# Fitting a helical minibinder to an arginine-rich site on a DUF222 protein

This site poses a mixed chemical problem: aromatic and aliphatic side chains lie among arginines and glutamates, so a binder has to cover greasy surface while accommodating charges of both signs. The target is a DUF222 domain-containing protein from Pseudonocardia, possibly just one domain of it, and the binder was a 71-residue minibinder. All structures and binding effects described here were computed, and none was measured.

Target sequence: MSSVLMHLDEALERVIRLRERLLADPFAEARAERLALLFESEARAWSQLFELTRLRPVWRAALAAELLARQQAARWRERAAVERAIRVHPPEDVSAVRSLAHIGQG

Starting binder sequence: SLEERLERLKQEIQEAIKEIDEAEDAVEEADGDDRRAAEKDADRKFENLKRLVRAERKSAAALEREKEDSD

Computed backbone of the complex, before any changes:
Amino acid sequence: MSSVLMHLDEALERVIRLRERLLADPFAEARAERLALLFESEARAWSQLFELTRLRPVWRAALAAELLARQQAARWRERAAVERAIRVHPPEDVSAVRSLAHIGQG
Amino acid sequence: SLEERLERLKQEIQEAIKEIDEAEDAVEEADGDDRRAAEKDADRKFENLKRLVRAERKSAAALEREKEDSD
């Protein structure tokens, strides 16, 4: 029993530390995708704690933390999808601006 | 719709949390056989909260898949 809780605590500490490092680094590679995965991992750890304990302050905190982590994971997944779309389909305005620059030289 | 179902589940979760708070207060006020009965009631309410949370997790995941498919 206590070893499962100790492993969950260590996993949460590690995941929270890594997500905070990525949040502090706006230039990190694949930042949105990695943050989404980290928040998903955090949510799973909180859900496991929620399932394992009857201690009122612990399960209340675990449930709230899970829901917040899932919300953040969804936000970062949406951002990752937008960033993937931009990489595949660059905005049309970039091409229009280049065409106008050519005309302006004539 | 999945969005309406999800909102209803979130409301039921909040209500279930209140019911657990009340059940735990009843445990603190009871003694002997009454406390044991109150503890069983609180356990049953906690299992109901777990059921609602699991249902909410499934509904939220289904909504996320629906949003991605409509992109």
């Amino acid at each position: 029993m206590s070893s499962v809780l100790m492993h969950l605590d260590e996993a949460l500490e590690r995941v929270i530390r890594l997500r905070e490092r990525l949040l502090a680094d706006p230039f990190a590679e694949a930042r949105a995708e990695r943050l989404a995965l980290l928040f998903e991992s955090e949510a799973r750890a909180w859900s496991q704690l929620f399932e394992l304990t009857r201690l009122r302050p612990v399960w209340r905190a675990a449930l709230a933390a899970e829901l917040l982590a899932r919300q953040q994971a969804a936000r970062w997944r949406e951002r990752a999808a937008v960033e993937r779309a931009i990489r595949v389909h660059p905005p049309e305005d970039v091409s229009a601006v280049r065409s106008l620059a050519h005309i302006g030289q004539g | 719709s999945l969005e309406e179902r999800l909102e209803r589940l979130k409301q039921e979760i909040q209500e279930a949390i209140k019911e657990i708070d009340e059940a735990e207060d009843a445990v603190e006020e009871a003694d002997g056989d009454d406390r044991r009965a109150a503890e069983k009631d609180a356990d049953r309410k906690f299992e109901n909260l777990k059921r609602l949370v699991r249902a909410e997790r499934k509904s939220a995941a289904a909504l996320e898949r629906e949003k991605e498919d409509s992109d």

The binder's first helix faced target Arg56, Trp59 and Arg60. Its second ran past the target's Thr53–Arg54 loop and across target Phe50, Glu51 and Leu63 toward Arg70 and Arg77. Each design was compared with the reference, meaning the best design up to that point. Substitutions always refer to the binder.

## 1. Phe46→Ala/Glu47→Asp/Val53→Phe/Arg54→Glu

In the binder's second helix, Phe46 lay against target Phe50, Arg54 and Trp59, and Val53 against target Phe50 and Leu63. Binder Glu47 paired with target Arg54, and binder Arg54 with target Glu51. For binding to the target, these substitutions were predicted to be very harmful. No reliable pose emerged. Lost packing, crowding and a reversed charge were all plausible causes, but they could not be separated.

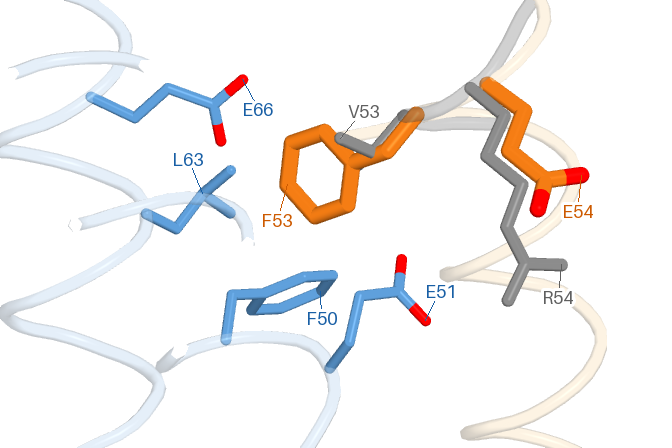
Val53→Phe and Arg54→Glu overlaid on the reference pose near target Phe50, Glu51, Leu63 and Glu66, with old side chains gray, new ones orange and target residues blue. Throughout, dashed lines are the polar contacts of just the one model drawn; the text goes by what most predictions agree on, which may be fewer bonds.

## 2. Arg36→Glu

Binder Arg36, early in the second helix, had no consistent contact with the target. With this substitution, the design was likely on par with the reference, and it was not kept. The glutamate made no lasting contact either, which probably explains why a full charge reversal mattered so little.

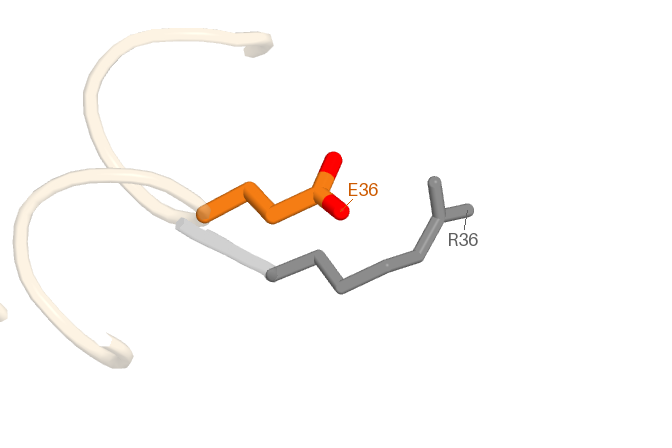
Arg36→Glu, with no target residue near enough to be drawn.

## 3. Glu24→Asn/Glu47→Lys/Val53→Ile/Glu64→Lys

Binder Glu24, Glu47 and Glu64 formed salt bridges with target Arg56, Arg54 and Arg77, respectively, while Val53 touched target Phe50 and Leu63. The variant was predicted to be a far worse binder than the reference. It could not be placed with confidence. Putting lysines opposite arginines may have caused repulsion, though no single substitution could be blamed.

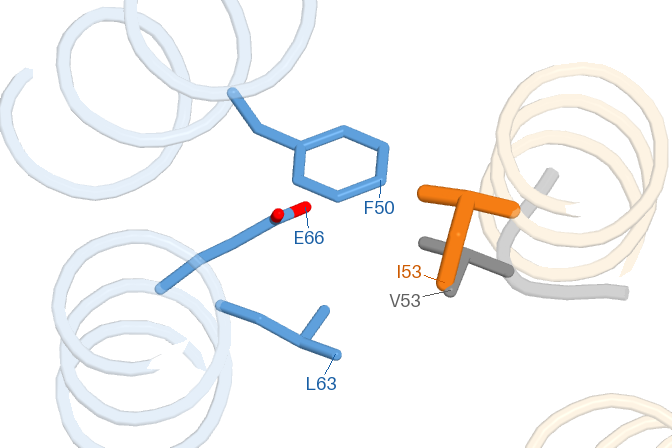
Val53→Ile beside target Phe50, Leu63 and Glu66.

## 4. Asp21→Asn

From the binder's first helix, Asp21 formed salt bridges with target Arg56 and Arg60. The substitution was likely a setback. Asparagine still hydrogen-bonded to both arginines, but a neutral amide lacks the carboxylate's charge attraction, which seemed to matter in this version of the interface.

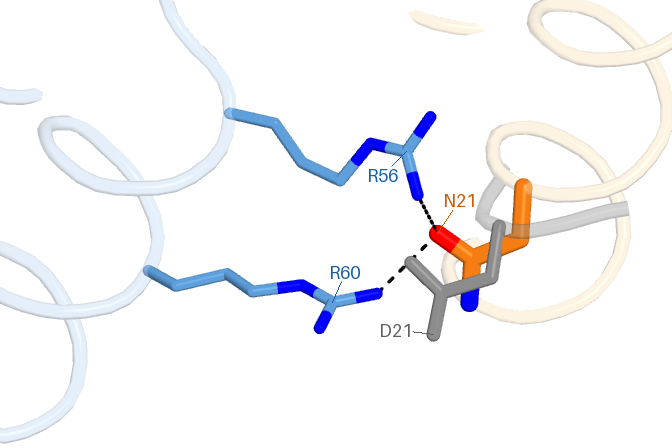
Asp21→Asn with target Arg56 and Arg60.

## 5. Lys50→Glu

Binder Lys50 rested on target Phe50 and Glu51 and hydrogen-bonded to the Glu51 backbone, while sitting close to the like charge of target Arg54. In the prediction, the substitution was harmful to binding. The model found no dependable pose. Although glutamate might suit the nearby arginine, it cannot donate a hydrogen bond to a backbone carbonyl, and it may have repelled target Glu51.

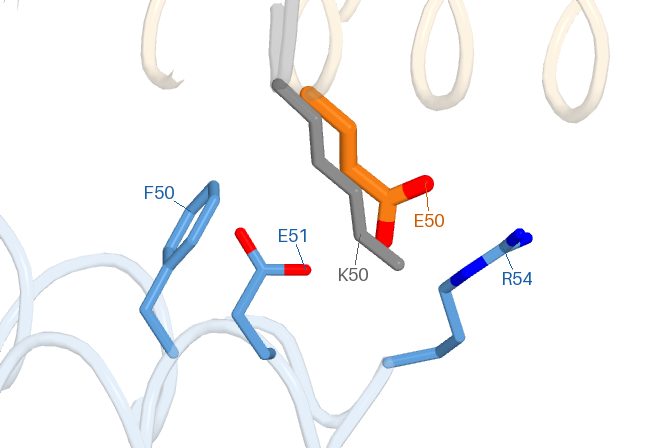
Lys50→Glu near target Phe50, Glu51 and Arg54.

## 6. Glu24→Tyr

Binder Glu24, in the first helix, both leaned on target Arg56 and formed a salt bridge with it. Tyrosine here likely gave a better binder, and the design became the reference. The salt bridge disappeared, but the packing against target Arg56 remained. An aromatic ring offers arginine a broad surface and possibly a cation–π interaction, which may have been worth more than an exposed ion pair.

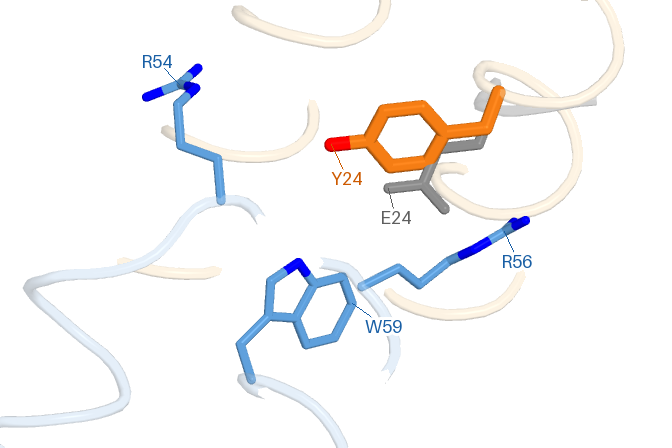
Glu24→Tyr among target Arg54, Arg56 and Trp59.

## 7. Phe46→Leu

Binder Phe46 sat in the middle of the interface, against target Phe50, Arg54 and Trp59. The leucine variant was modelled as a far better binder than the reference and replaced it.

Leu46 kept target Arg54 and Trp59 but no longer reached target Phe50. Elsewhere, binder Asp43 now packed against target Arg54, binder Lys50 gained a hydrogen bond to the target Thr53 backbone, and binder Arg54 packed against target Glu51. The smaller side chain probably let the helix settle more snugly against the target's loop.

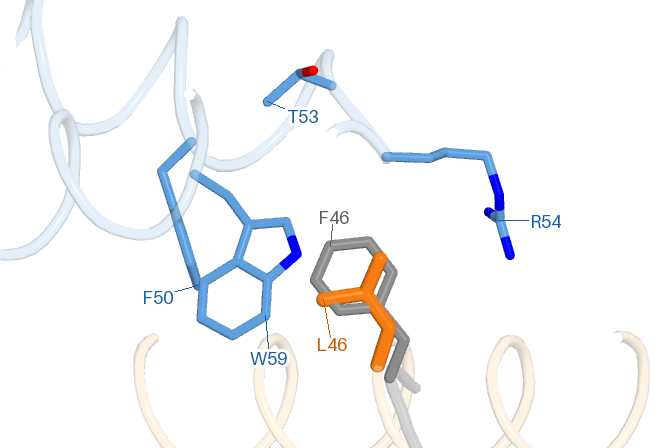
Phe46→Leu with target Phe50, Thr53, Arg54 and Trp59.

## 8. Leu46→Met/Arg54→Leu/Arg57→Met/Glu64→Arg

Binder Leu46 touched target Arg54 and Trp59. Binder Arg54 and Arg57 both paired with target Glu51, with Arg57 also reaching target Glu66 and Ser47, and binder Glu64 paired with target Arg77. The combination was likely a major setback. No trustworthy pose was obtained. The target's glutamates lost their partners and its Arg77 was offered a like charge, either of which could have contributed.

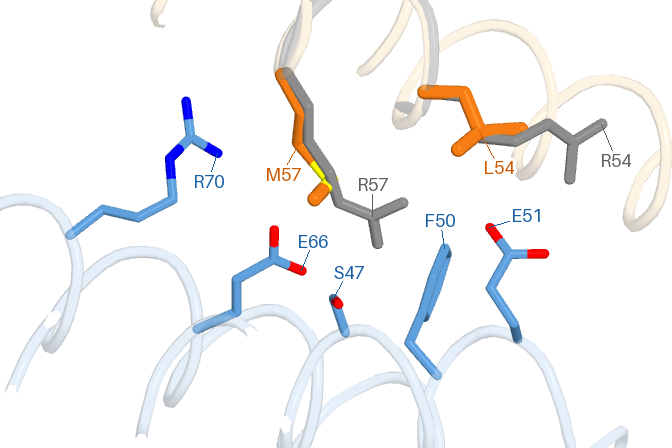
Arg57→Met and Arg54→Leu overlaid on the reference pose near target Ser47, Phe50, Glu51, Glu66 and Arg70.

## 9. Asp21→Lys/Glu28→Gly/Leu46→Lys/Arg57→Trp

Binder Asp21 bridged target Arg56 and Arg60, Leu46 lay on target Arg54 and Trp59, and Arg57 bridged target Glu51 and Glu66. Glu28 had no stable partner on the target. Together, the substitutions were computed to be severely harmful to binding. The pose was too uncertain to interpret. Lysines beside target arginines, lost salt bridges and a helix-weakening glycine were all possible culprits.

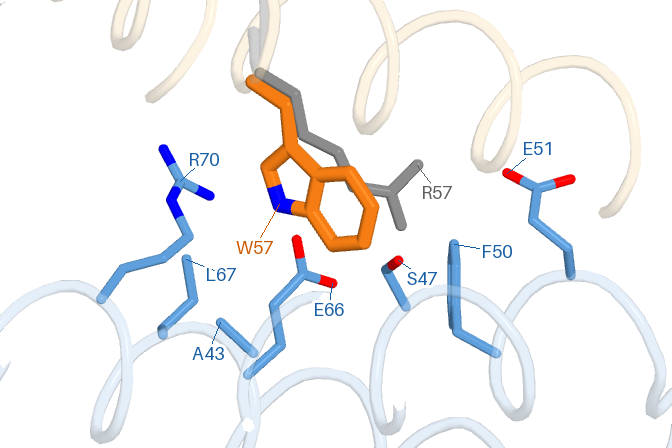
Arg57→Trp overlaid on the reference pose near target Ser47, Phe50, Glu51, Glu66 and Arg70.

## 10. Glu28→Asp/Leu46→Val/Glu56→Gln/Glu64→Gln

Binder Glu28 made no regular target contact, Leu46 touched target Arg54 and Trp59, and Glu56 and Glu64 paired with target Arg70 and Arg77, respectively. This design was likely a much poorer binder than the reference.

Val46 reached only target Trp59. Gln56 lost the salt bridge and merely grazed target Leu67, while Gln64 still packed against target Arg77 and hydrogen-bonded to it. Binder Arg57 ended up near the like charge of target Arg70, and binder Lys50 stopped packing on target Glu51. Reduced packing at position 46 and lost charge at 56 were reasonable suspects, though neither was tested alone.

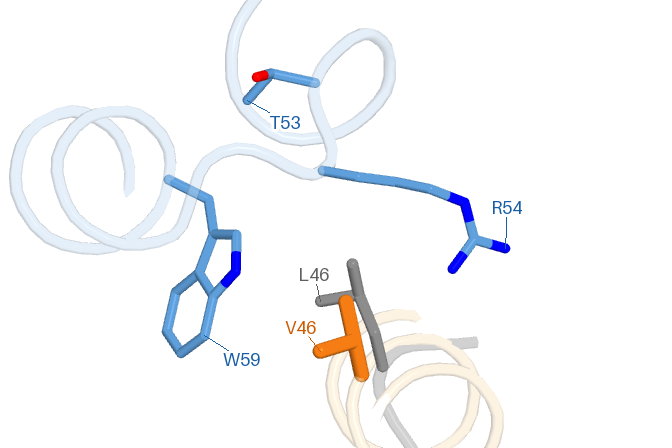
Leu46→Val beside target Thr53, Arg54 and Trp59.

## 11. Ala55→Glu

Binder Ala55, in the second helix, did not consistently touch the target. The variant was expected to bind about as well as the reference, which stayed in place. Glu55 found no partner on the target, so the added charge presumably faced solvent.

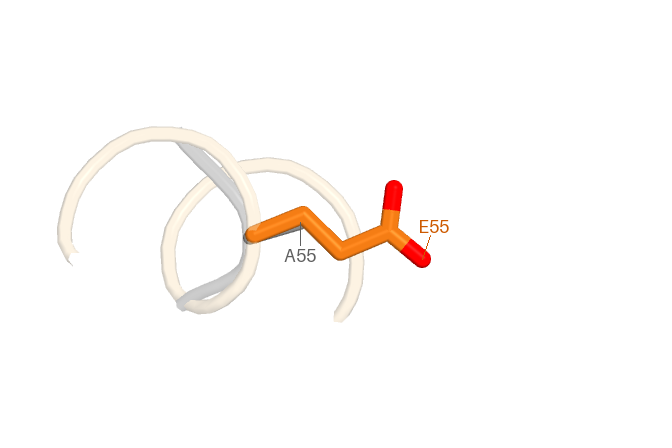
Ala55→Glu, with no target residue within drawing range.

## 12. Glu28→Asp/Glu47→Asp/Glu64→Gln/Asp71→Asn

Binder Glu47 paired with target Arg54, and Glu64 both packed and paired with target Arg77. Neither Glu28 nor the C-terminal Asp71 engaged the target steadily. This set was likely an improvement, and all four substitutions were carried into the new reference.

Asp47 kept the salt bridge, Gln64 packed and hydrogen-bonded with target Arg77, and Asp28 and Asn71 stayed out of contact. Binder Asp43 exchanged its packing on target Arg54 for a backbone hydrogen bond, and binder Lys50 now lay near that arginine's like charge. No one substitution could take the credit. However, Asp28 and Gln64 also appeared in design 10, strengthening the suspicion that Val46 or Gln56 caused the loss there.

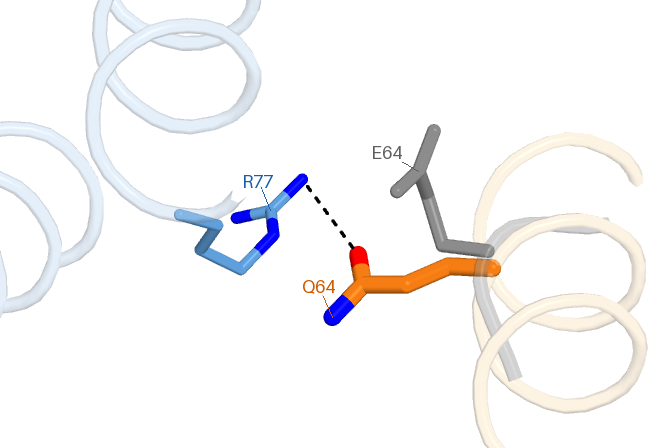
Glu64→Gln next to target Arg77.

## 13. Lys50→Ser

Binder Lys50 now hydrogen-bonded to the backbone of target Phe50, Glu51 and Thr53, and also packed against Phe50. Serine was predicted to be very harmful to binding. It made only a hydrogen bond to target Glu51. It was probably too short to cover the aromatic ring or reach the carbonyls where the target's helix turns into the loop.

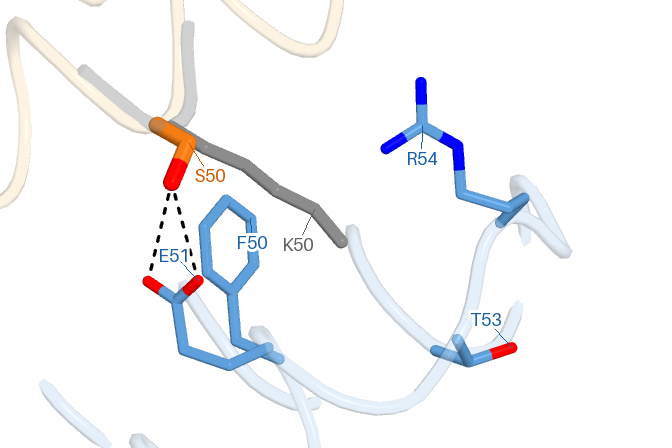
Lys50→Ser with target Phe50, Glu51, Thr53 and Arg54.

## 14. Asp21→Asn

In this reference, binder Asp21 still formed salt bridges with target Arg56 and Arg60. The variant was likely on par with the reference and was not adopted. Asn21 hydrogen-bonded only to target Arg56. The same substitution had been unfavorable in design 4, and its contacts did not explain the difference. Perhaps the intervening changes had made the interface less dependent on this charge.

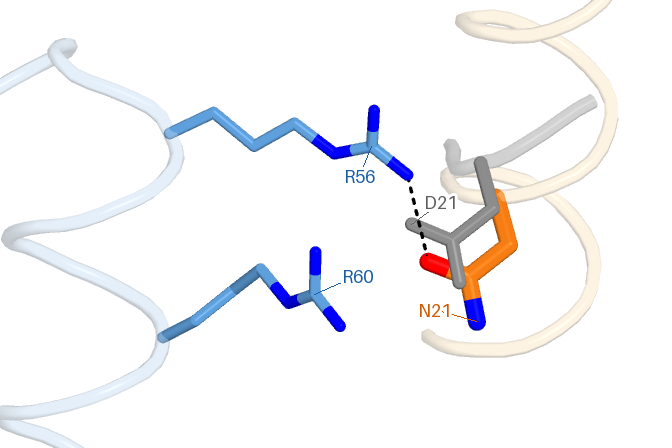
Asp21→Asn facing target Arg56 and Arg60.

## 15. Lys50→His

Binder Lys50 lay across target Phe50 and donated hydrogen bonds to the backbone around the start of the target's loop. The histidine variant was predicted to be a worse binder than the reference. His50 packed against target Phe50 and Glu51 and hydrogen-bonded to Glu51, but lysine's backbone network was gone, and binder Arg54 no longer packed on target Glu51. The retained packing may explain why histidine cost less than serine.

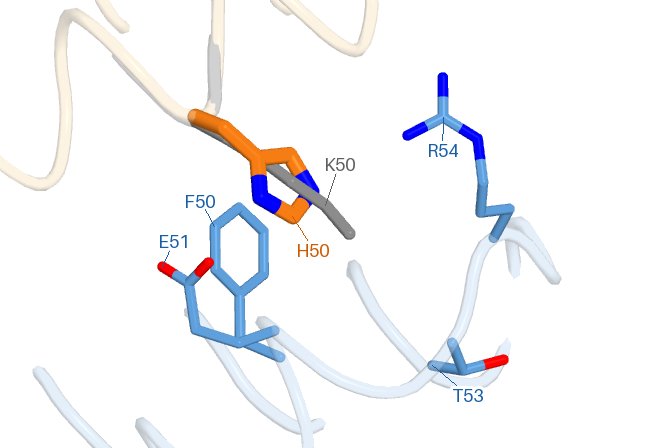
Lys50→His among target Phe50, Glu51, Thr53 and Arg54.

## 16. Lys50→Pro

Lys50 reached the target's Phe50 ring and the neighboring backbone from the middle of the binder's second helix. Proline was likely a serious setback. No convincing pose remained. Besides removing lysine's reach and amino group, proline lacks a backbone NH and may have kinked the helix that carried most of the interface.

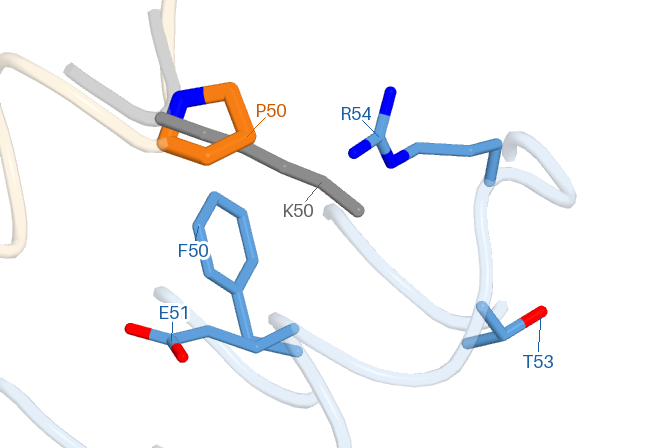
Lys50→Pro near target Phe50, Glu51, Thr53 and Arg54.

## 17. Lys50→Glu

Binder Lys50 bonded to the backbone of target Phe50, Glu51 and Thr53 despite the nearby positive charge of target Arg54. On this reference, the substitution was modelled as highly harmful to binding.

Glu50 formed a salt bridge with target Arg54 and packed and hydrogen-bonded with target Trp59, but the pose shifted. Binder Asp43 gained target Arg56, and Leu46 gained target Arg56 and Arg60. Meanwhile, the binder's first helix lost the contacts of Ile20 with target Trp59, Asp21 with target Arg60, and Tyr24 with target Arg56. The new ion pairs apparently could not replace the anchor that lysine had provided.

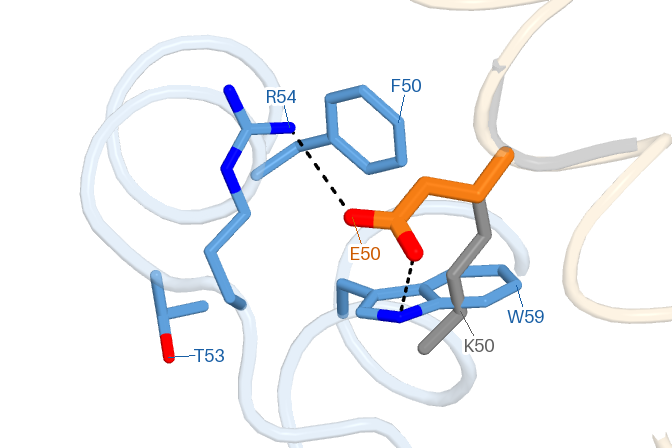
Lys50→Glu with the reference binder overlaid on the variant's pose, near target Phe50, Thr53, Arg54 and Trp59.

## 18. Glu56→Asp

Binder Glu56, in the second helix, formed a salt bridge with target Arg70. With aspartate, the design was likely on par with the reference, and it was not kept. Asp56 preserved the bridge, and binder Leu49 picked up contact with target Leu63. Either length of acidic side chain seemed able to reach the flexible arginine.

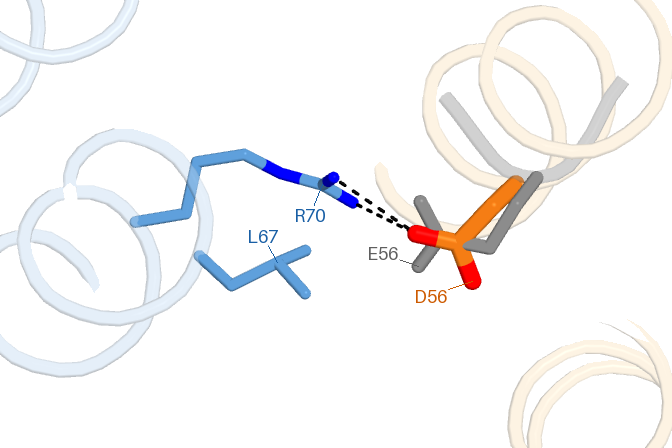
Glu56→Asp beside target Leu67 and Arg70.

## What this target wants from a binder

The best design overall was design 12, which carried Glu24→Tyr/Glu28→Asp/Phe46→Leu/Glu47→Asp/Glu64→Gln/Asp71→Asn. It was predicted to bind far better than the starting design, with a confidently modelled interface.

Final binder sequence: SLEERLERLKQEIQEAIKEIDEAYDAVDEADGDDRRAAEKDADRKLDNLKRLVRAERKSAAALQREKEDSN

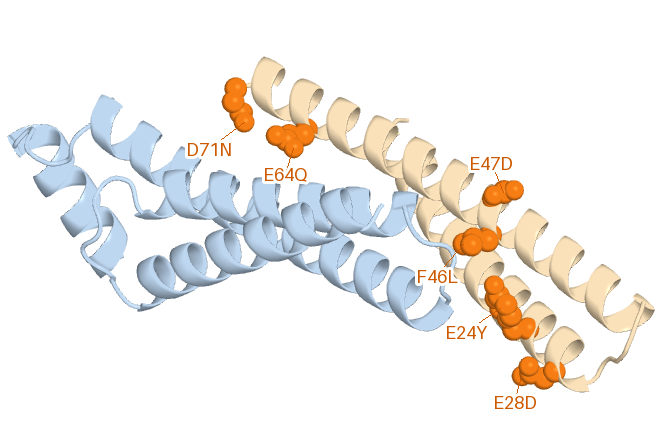
The whole final complex, with the target pale blue, the binder pale orange and side chains that differ from the start as orange spheres.

At the center, the predictions favored a well-fitted aliphatic surface: binder Ile20, Leu46, Leu49 and Val53 together covered target Trp59, Phe50 and Leu63. Leucine at 46 was much preferred to phenylalanine. Beside it, position 50 called for lysine, probably for its long reach and ability to donate hydrogen bonds to the target backbone. Serine, histidine, proline and glutamate all fared worse.

Around the edge, the favored design placed binder Asp43 and Asp47 at target Arg54, an acid at position 56 opposite target Arg70, and binder Arg54 and Arg57 at the target's Glu51/Glu66 patch, though most of these pairings were never tested alone. Not every target arginine needed an acid. Tyr24 was preferred against target Arg56, Gln64 was accommodated at target Arg77, and the charge of Asp21 mattered in the starting design but little later on.

The predictions argued against replacing Lys50 or restoring an aromatic ring at 46. More tentatively, since the evidence came from combined substitutions, they discouraged shrinking position 46 below leucine, removing the binder's interface arginines, or placing new positive charges opposite the target's arginines. Substitutions at the noncontacting binder positions 36 and 55 made little difference.